The starting design is a 65-residue helical minibinder, and its target is a bacterial transcriptional regulator of the XRE family.

Target sequence: MKNFKGSMSMSEAVRRMVDDSGLPLKAIAAETGKGYTTLYRELDSEDDGAKIGVDTLPLLIRACCGDAPQEPPLPLVVLAARFGFRLVSDDVQPDKDDVRDECLDDGQALAAFHRAVREGKANPHTIEQMATELATEIAETSAAYASEWERQNRELQ

Starting design: MMSLERIKAHAKGMSRAEQIDILESQLDYDQSRVRKGAYEPGSEEHRDAKEYIEEIKRELRRLKA

Predicted complex (target, then binder):
């Protein structure tokens, strides 16, 4: 199946996210502070007069996907792709207590990526996947550092 | 894939009347989506949506029995 995320409208991305959540629309409406009928109209593809507000989007994402989703919510993916950006997850709760362990993972990912590039045998999509994985590892290291920094500074204050 | 599992989990502990209200509201929304062409006819998504609608109807019949 061809990926249409770059051409999909934000409204379509939101509708798909809501549909895929499996949650009742009344529950989603309650969590966003909107009336059921209001949200119903905003999601109805034929009602051009009822638009999803910009500030409603984070609330819908939270209601459908939670505060720490394992995969990027579709509306974020569509928006980023439209402007040529990729999403990388921030690791708010890293599994490792030591930033040094995260740095070791980054080094291994970097070495693998450089090896593949130097060999020149992998197709470009494989190289792009490795680049994305490396960016993810670096973001996890940054998140681990930030978490450790906040913890240390809270104890000193 | 659409499923009643999350609706039933959300409705756990609610009264029978509240459960019926949630399911009737969901039925109306999903039927409207199919009627307005949200899913390509003949697609897996269209079949899944129609099966989900029938599942909601069966659950409503069970609750109203």
């Amino acid at each position: 199946m061809k990926n249409f995320k770059g051409s999909m409208s934000m409204s379509e991305a939101v509708r798909r996210m809501v549909d895929d959540s499996g949650l009742p629309l009344k529950a989603i409406a309650a969590e966003t502070g909107k009336g059921y009928t209001t949200l119903y109209r905003e999601l109805d593809s034929e009602d051009d007069g009822a638009k999803i507000g910009v500030d409603t989007l984070p609330l819908l994402i939270r209601a459908c996907c939670g505060d720490a989703p394992q995969e990027p919510p579709l509306p974020l993916v569509v928006l980023a792709a439209r402007f040529g950006f990729r999403l990388v997850s921030d690791d708010v709760q890293p599994d490792k207590d030591d930033v040094r362990d995260e740095c070791l993972d980054d080094g291994q990912a970097l070495a693998a990526f450089h090896r593949a590039v130097r060999e020149g045998k992998a197709n470009p999509h494989t190289i792009e996947q490795m680049a994305t994985e490396l960016a993810t590892e670096i973001a996890e290291t940054s998140a681990a550092y930030a978490s450790e920094w906040e913890r240390q500074n809270r104890e000193l204050q | 894939m659409m499923s009643l599992e999350r609706i039933k989990a959300h409705a756990k502990g609610m009264s029978r009347a509240e459960q019926i209200d949630i399911l009737e509201s969901q039925l109306d929304y999903d039927q409207s989506r199919v009627r307005k062409g949200a899913y390509e006819p003949g697609s897996e998504e269209h079949r899944d949506a129609k099966e989900y609608i029938e599942e909601i109807k069966r659950e409503l019949r069970r609750l109203k029995a």

All structures and binding effects described here are predicted by computation; none comes from an experiment.

The binder's first helix lays Arg6, Ile7 and His10 against the target's Ser21 to Ala27 stretch, which includes the Gly22–Leu23–Pro24 loop. Along the second helix, binder Asp21 forms a salt bridge with target Lys26, and binder Tyr29 rests against target Leu25, Tyr40 and Leu43. Farther on, binder Arg33 and Lys36 pair with target Asp19 and Asp44, respectively. Each design is compared with its parent, the best design up to that point.

## Design 1: His10→Glu

What does an acidic side chain do at position 10 of the first helix?

Result: His10→Glu is predicted to be harmful. The histidine lies against target Pro24 and Ala27, and with glutamate the binder has no reliable placement. A charged group may suit these nonpolar neighbors poorly.

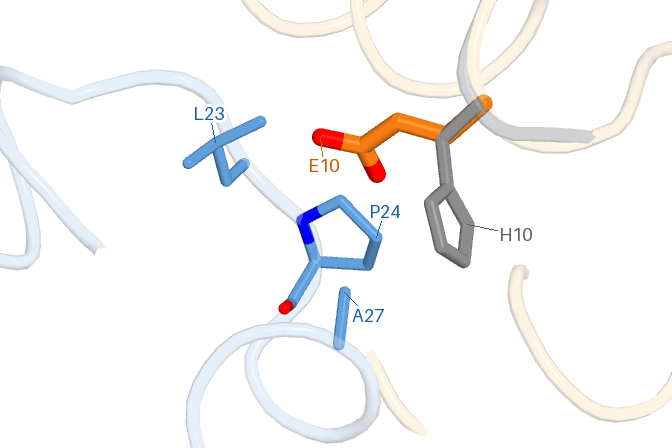
His10→Glu overlaid on the parent's pose, with the old side chain gray, the new one orange, and target Leu23, Pro24 and Ala27 blue. Each close-up shows one of several predicted models, with close polar atoms joined by dashes; only those that persist from model to model count as bonds in the text.

## Design 2: Arg6→Trp

How does a large aromatic side chain fare near the start of that helix?

Result: Arg6→Trp is expected to hurt. Arginine hydrogen-bonds to the backbone of target Ser21 and lies along Ser21, Gly22 and Leu23. The tryptophan design cannot be placed with confidence, perhaps because a rigid ring cannot follow the same path.

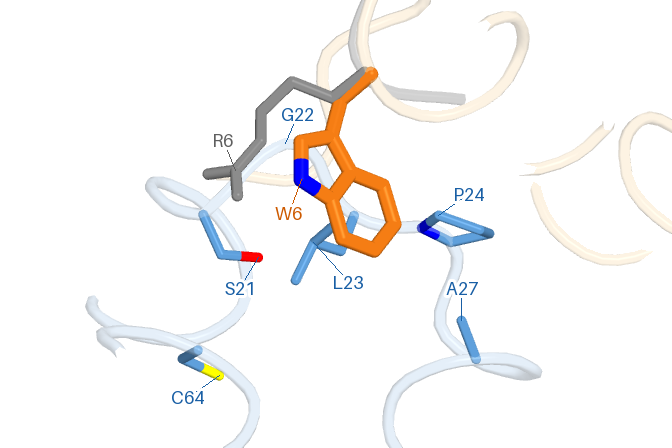
Arg6→Trp overlaid on the parent's pose, near target Ser21 to Pro24.

## Design 3: Arg6→Phe

What about a smaller ring there?

Result: Arg6→Phe is computed to be unfavorable, and the starting design remains the parent. The binding arrangement is again uncertain. Phenylalanine's side chain has no donor to replace the hydrogen bond to target Ser21, which may be the cost.

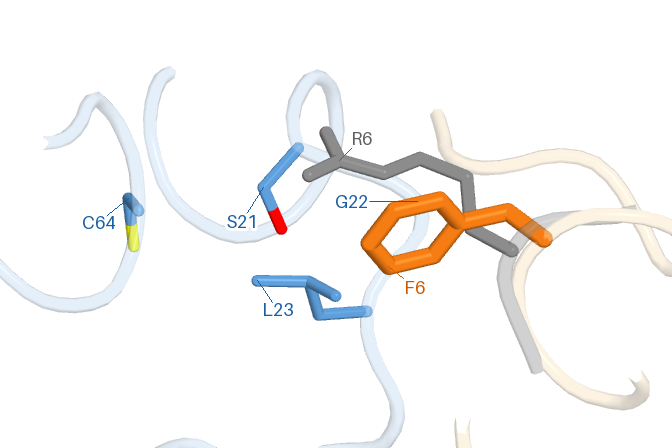
Arg6→Phe overlaid on the parent's pose, near target Ser21, Gly22 and Leu23.

## Design 4: Asp30→Tyr

What happens when tyrosine replaces an aspartate in the second helix?

Result: Asp30→Tyr is predicted to be very helpful, and this design becomes the parent. Aspartate makes no consistent contact, whereas tyrosine both leans on target Asp19 and hydrogen-bonds to it. Elsewhere, binder Gln26, Asp28 and Tyr29 gain contacts with target Pro24, Tyr40 and Asp44, respectively. The longer side chain appears to bridge a gap and settle the helix.

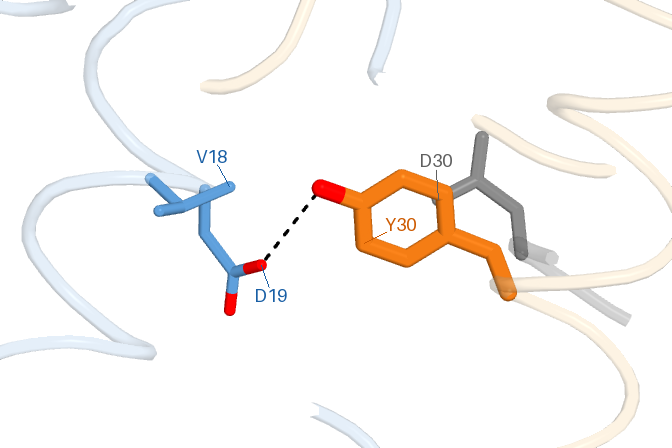
Asp30→Tyr beside target Val18 and Asp19.

## Design 5: Ser25→Asn

Does a somewhat larger polar residue at position 25 change anything?

Result: Ser25→Asn is predicted to be harmless but brings no gain, so serine stays. Both residues touch target Tyr36 and hydrogen-bond to it through their own backbone, though asparagine loses the contact with target Lys26. A backbone bond plausibly makes this second-helix position tolerant.

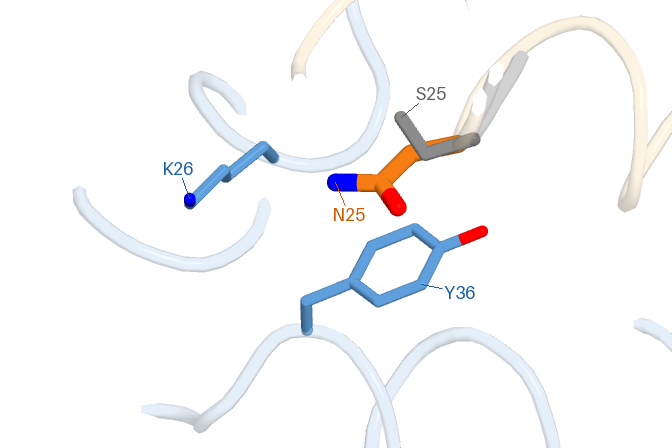
Ser25→Asn with target Lys26 and Tyr36.

## Design 6: Arg33→Asp

What follows from reversing a charge late in the second helix?

Result: Arg33→Asp is expected to hurt badly. In this parent, arginine sits near the like-charged target Arg15 but forms a salt bridge with target Asp44. No dependable complex emerges with aspartate. Repulsion from Asp44 may outweigh any attraction to Arg15.

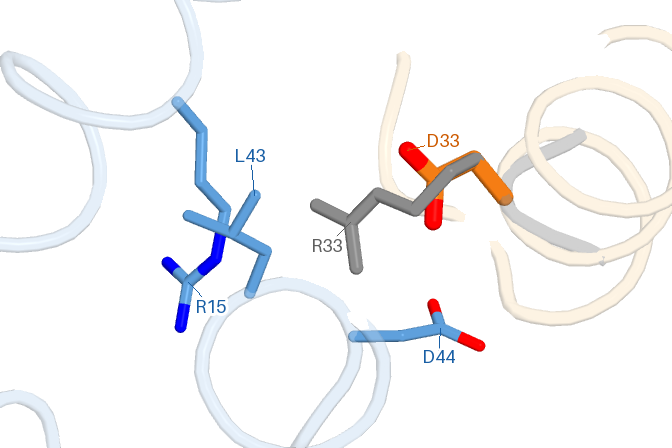
Arg33→Asp overlaid on the parent's pose, near target Arg15, Leu43 and Asp44.

## Design 7: Arg6→Lys

How does lysine compare with arginine at position 6?

Result: Arg6→Lys is computed to be neutral, and arginine is retained. Lysine preserves the hydrogen bond to the backbone of target Ser21 and the contacts with Gly22 and Leu23. This suggests that a long, flexible, positive donor is what the site favors.

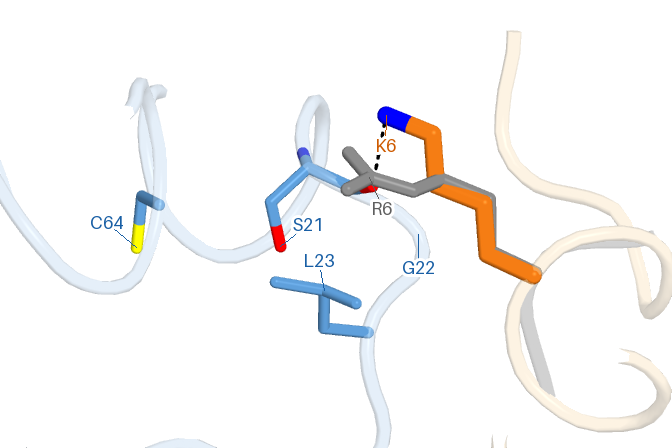
Arg6→Lys beside target Ser21, Gly22 and Leu23.

## Design 8: Tyr30→Pro

What does proline do at position 30?

Result: Tyr30→Pro is predicted to be very harmful. It removes the ring and hydroxyl that engage target Asp19, and the binder's placement becomes uncertain. Proline also lacks a backbone NH and may distort the second helix.

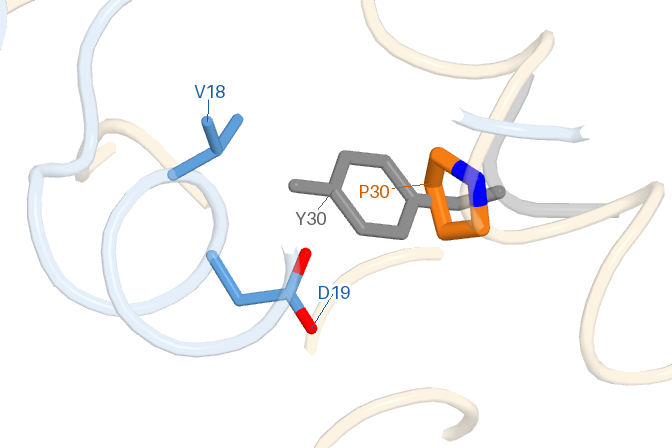
Tyr30→Pro overlaid on the parent's pose, near target Val18 and Asp19.

## Design 9: Tyr30→Leu

And how does leucine fare there?

Result: Tyr30→Leu is computed to be strongly unfavorable. Leucine makes no lasting contact with the target. Binder Tyr29 picks up a hydrogen bond to target Asp19, and binder Ser25 one to target Lys26, but contacts with target Tyr40 and Asp44 are lost. Since leucine suits helices, tyrosine's advantage probably lies in its reach and hydroxyl.

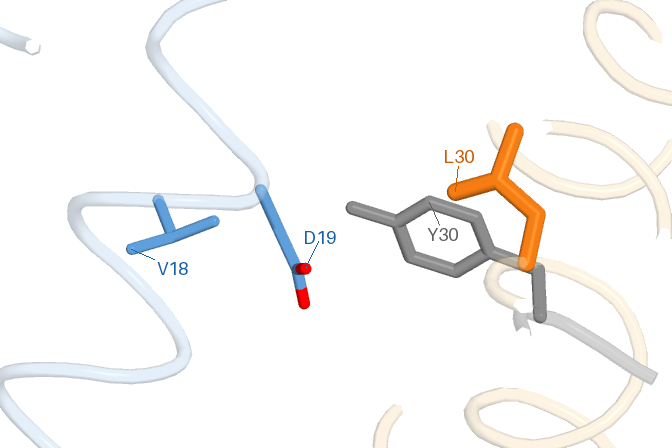
Tyr30→Leu with target Val18 and Asp19.

## Design 10: Arg6→Gln

What if position 6 is polar but uncharged?

Result: Arg6→Gln is expected to hurt. Glutamine touches only target Gly22, giving up the Ser21 hydrogen bond and the Leu23 contact. It can donate hydrogen bonds, so the likely shortfall is length, charge or both.

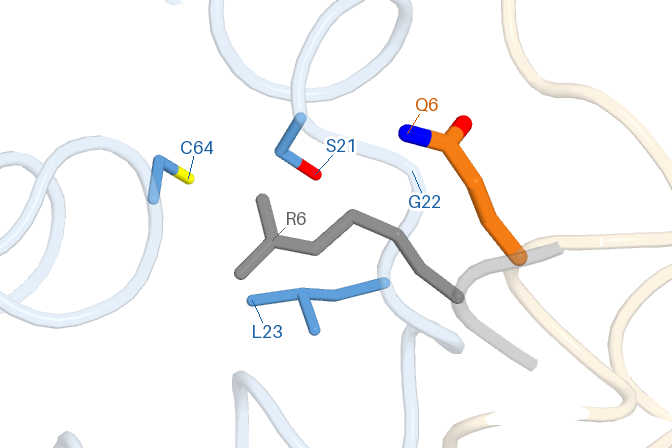
Arg6→Gln near target Ser21, Gly22 and Leu23.

## Design 11: Tyr29→Arg

How does arginine fare in place of the second helix's Tyr29?

Result: Tyr29→Arg is predicted to be very harmful. The tyrosine nestles against target Leu25, Tyr40, Leu43 and Asp44, while the arginine design has no trustworthy placement. This largely hydrophobic patch probably prefers a ring to a charge.

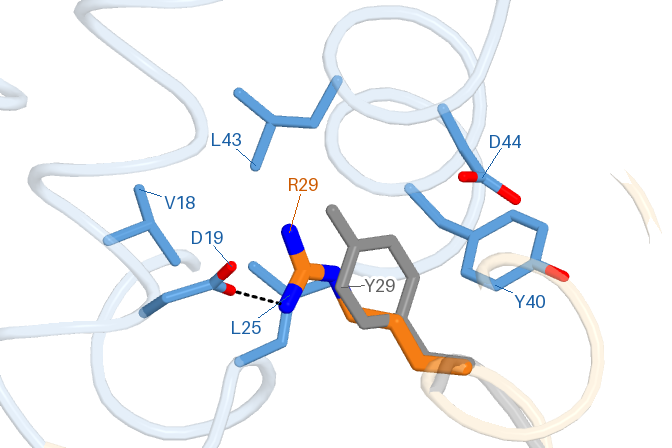
Tyr29→Arg among target Leu25, Tyr40, Leu43 and Asp44.

## Design 12: Asp21→His

What does histidine do early in the second helix?

Result: Asp21→His is computed to be highly unfavorable. The mutation removes the carboxylate that pairs with target Lys26, and the modelled complex becomes unreliable. Histidine, mostly neutral, presumably cannot make up for that salt bridge.

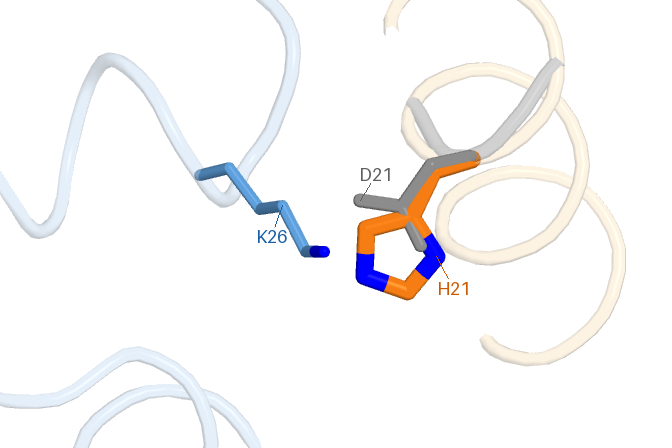
Asp21→His overlaid on the parent's pose, near target Lys26.

## Design 13: Tyr29→Glu

What about a negative charge at position 29?

Result: Tyr29→Glu is expected to hurt severely. No clear binding arrangement is found. With both charges faring poorly, the likely common cause is the loss of aromatic packing against target Leu25, Tyr40 and Leu43.

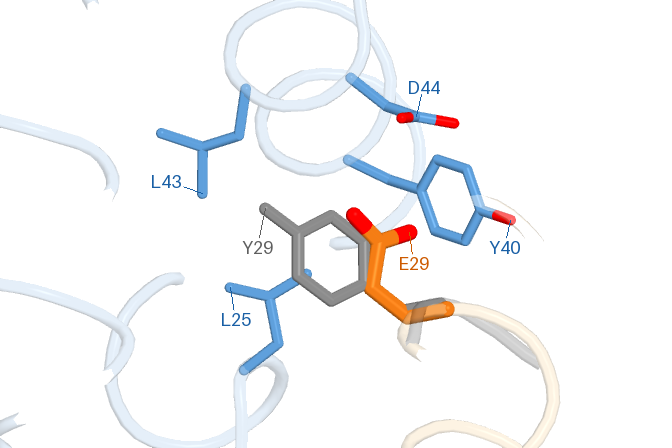
Tyr29→Glu overlaid on the parent's pose, near target Leu25, Tyr40, Leu43 and Asp44.

## Design 14: Ile7→Trp

What does extra bulk do at position 7 of the first helix?

Result: Ile7→Trp is predicted to be helpful and is carried forward. Tryptophan keeps isoleucine's contact with target Pro24, and the backbones of binder residues 6 and 7 now hydrogen-bond to that of target Gly22. Binder Arg6 also reaches the backbone of target Ala63, and binder Met1 bonds to target Asp20, although binder His10, Ser25 and Asp28 give up some contact. The broad ring may reseat the helix against the loop.

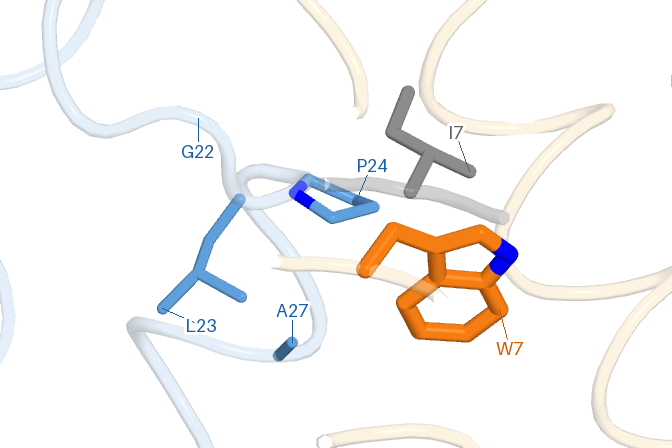
Ile7→Trp beside target Gly22, Leu23, Pro24 and Ala27.

## Design 15: Trp7→Phe

Does ring size matter at position 7?

Result: Trp7→Phe is computed to be unfavorable, so tryptophan stays. Phenylalanine still meets target Pro24, but the backbone bonds to target Gly22 disappear, as does binder Arg6's bond to target Ala63. New packing on target Lys26 and Asp19 does not compensate. The smaller ring seems unable to hold the helix in the same position.

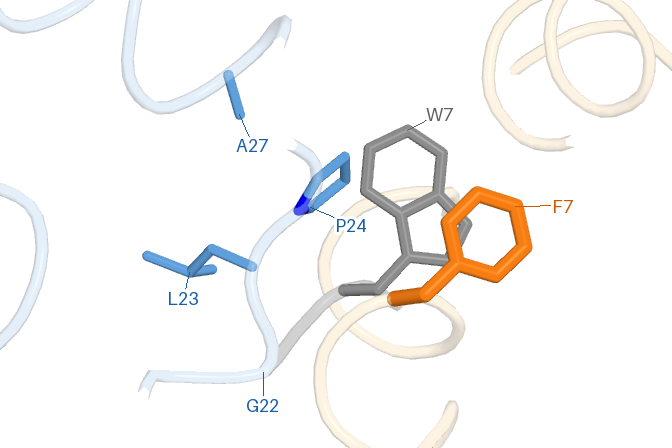
Trp7→Phe with target Gly22, Leu23, Pro24 and Ala27.

## Design 16: Gln26→Asp

How does a shorter, acidic residue fare in the middle of the second helix?

Result: Gln26→Asp is expected to help, giving a new parent. Both residues touch target Pro24 and hydrogen-bond to the backbone of target Leu25. Binder Leu4 gains contact with Pro24, and binder Ser25 trades its hydrogen bond to target Lys26 for packing. These contacts do not clearly explain the gain, though a carboxylate may be a better partner for a backbone NH at the start of a target helix.

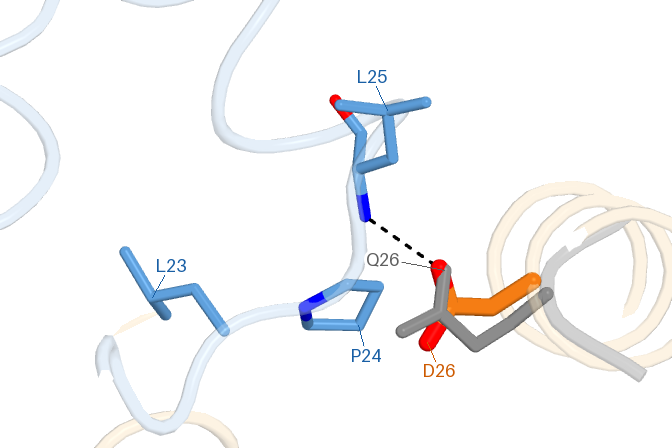
Gln26→Asp near target Leu23, Pro24 and Leu25.

## Design 17: Glu5→Tyr

What does tyrosine do just before the first helix?

Result: Glu5→Tyr is predicted to make little difference and is not kept. Glutamate only grazes target Gly22, while tyrosine lies against both Ser21 and Gly22. However, binder Trp7 loses its backbone bond to Gly22, so the changes may cancel.

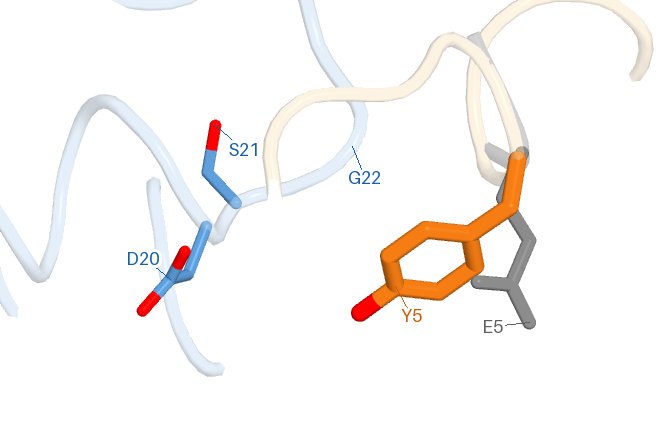
Glu5→Tyr beside target Asp20, Ser21 and Gly22.

## Design 18: Tyr52→Met

What happens when methionine replaces a tyrosine in the third helix?

Result: Tyr52→Met is computed to be strongly unfavorable. Tyrosine has only a glancing contact with target Pro24, and methionine instead meets target Asp19. Meanwhile, binder Met1, Met2 and Leu4 lose their contacts with target Asp20, Asp19 and Pro24, respectively. The tyrosine may act indirectly, supporting the binder's N-terminal segment.

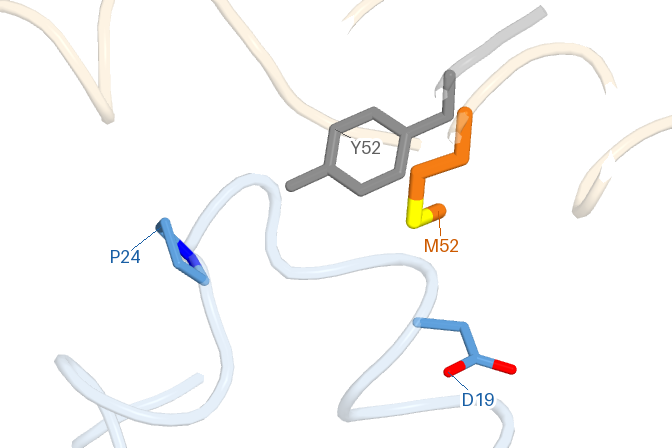
Tyr52→Met with target Asp19 and Pro24.

## Design 19: Arg6→Val

How does a short, branched residue fare at position 6?

Result: Arg6→Val is expected to hurt greatly. In this parent, arginine's side chain hydrogen-bonds to the backbones of target Ser21, Ala63 and Cys64. Valine's side chain can make none of these bonds, which probably explains why the binder finds no convincing position.

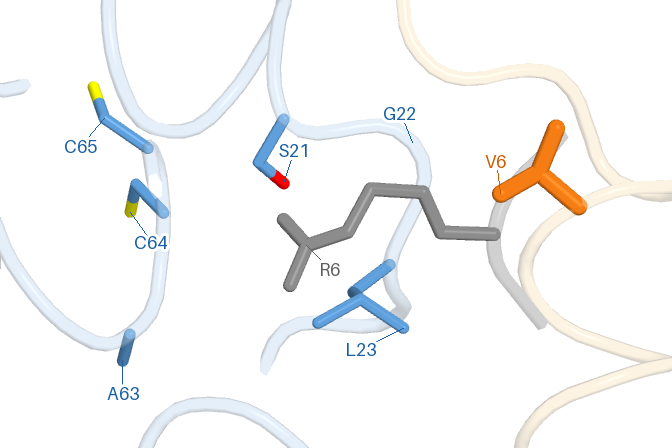
Arg6→Val overlaid on the parent's pose, near target Ser21, Leu23, Ala63 and Cys64.

## The best design and what the target favors

The best design carries Ile7→Trp/Gln26→Asp/Asp30→Tyr. This combination is computed to be far more favorable than the start, and its interface is predicted with confidence.

Final sequence: MMSLERWKAHAKGMSRAEQIDILESDLDYYQSRVRKGAYEPGSEEHRDAKEYIEEIKRELRRLKA

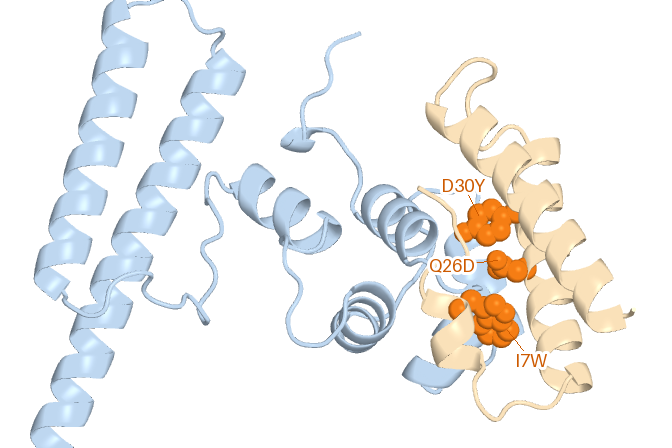
The whole final complex, with the target pale blue, the binder pale orange and the side chains that differ from the start as orange spheres.

Around the target's Ser21 to Pro24 stretch, the predictions favor a long, positive donor at binder position 6 (arginine, or lysine in the one parent where it is tried) and tryptophan at position 7. Along the second helix, they favor aspartate at 21 for target Lys26, aspartate at 26 for the backbone of target Leu25, tyrosine at 29 for the hydrophobic patch around target Leu25 and Tyr40, and tyrosine at 30 for target Asp19.

The predictions disfavor aromatic, short or uncharged residues at binder position 6, a charge at 29, histidine at 21, and proline or leucine at 30. They also disfavor acids at 10 and 33, even though binder Arg33 has no salt bridge in the final model. Finally, they favor keeping binder Tyr52, a reminder that a residue with little direct contact can still matter to the modelled interface.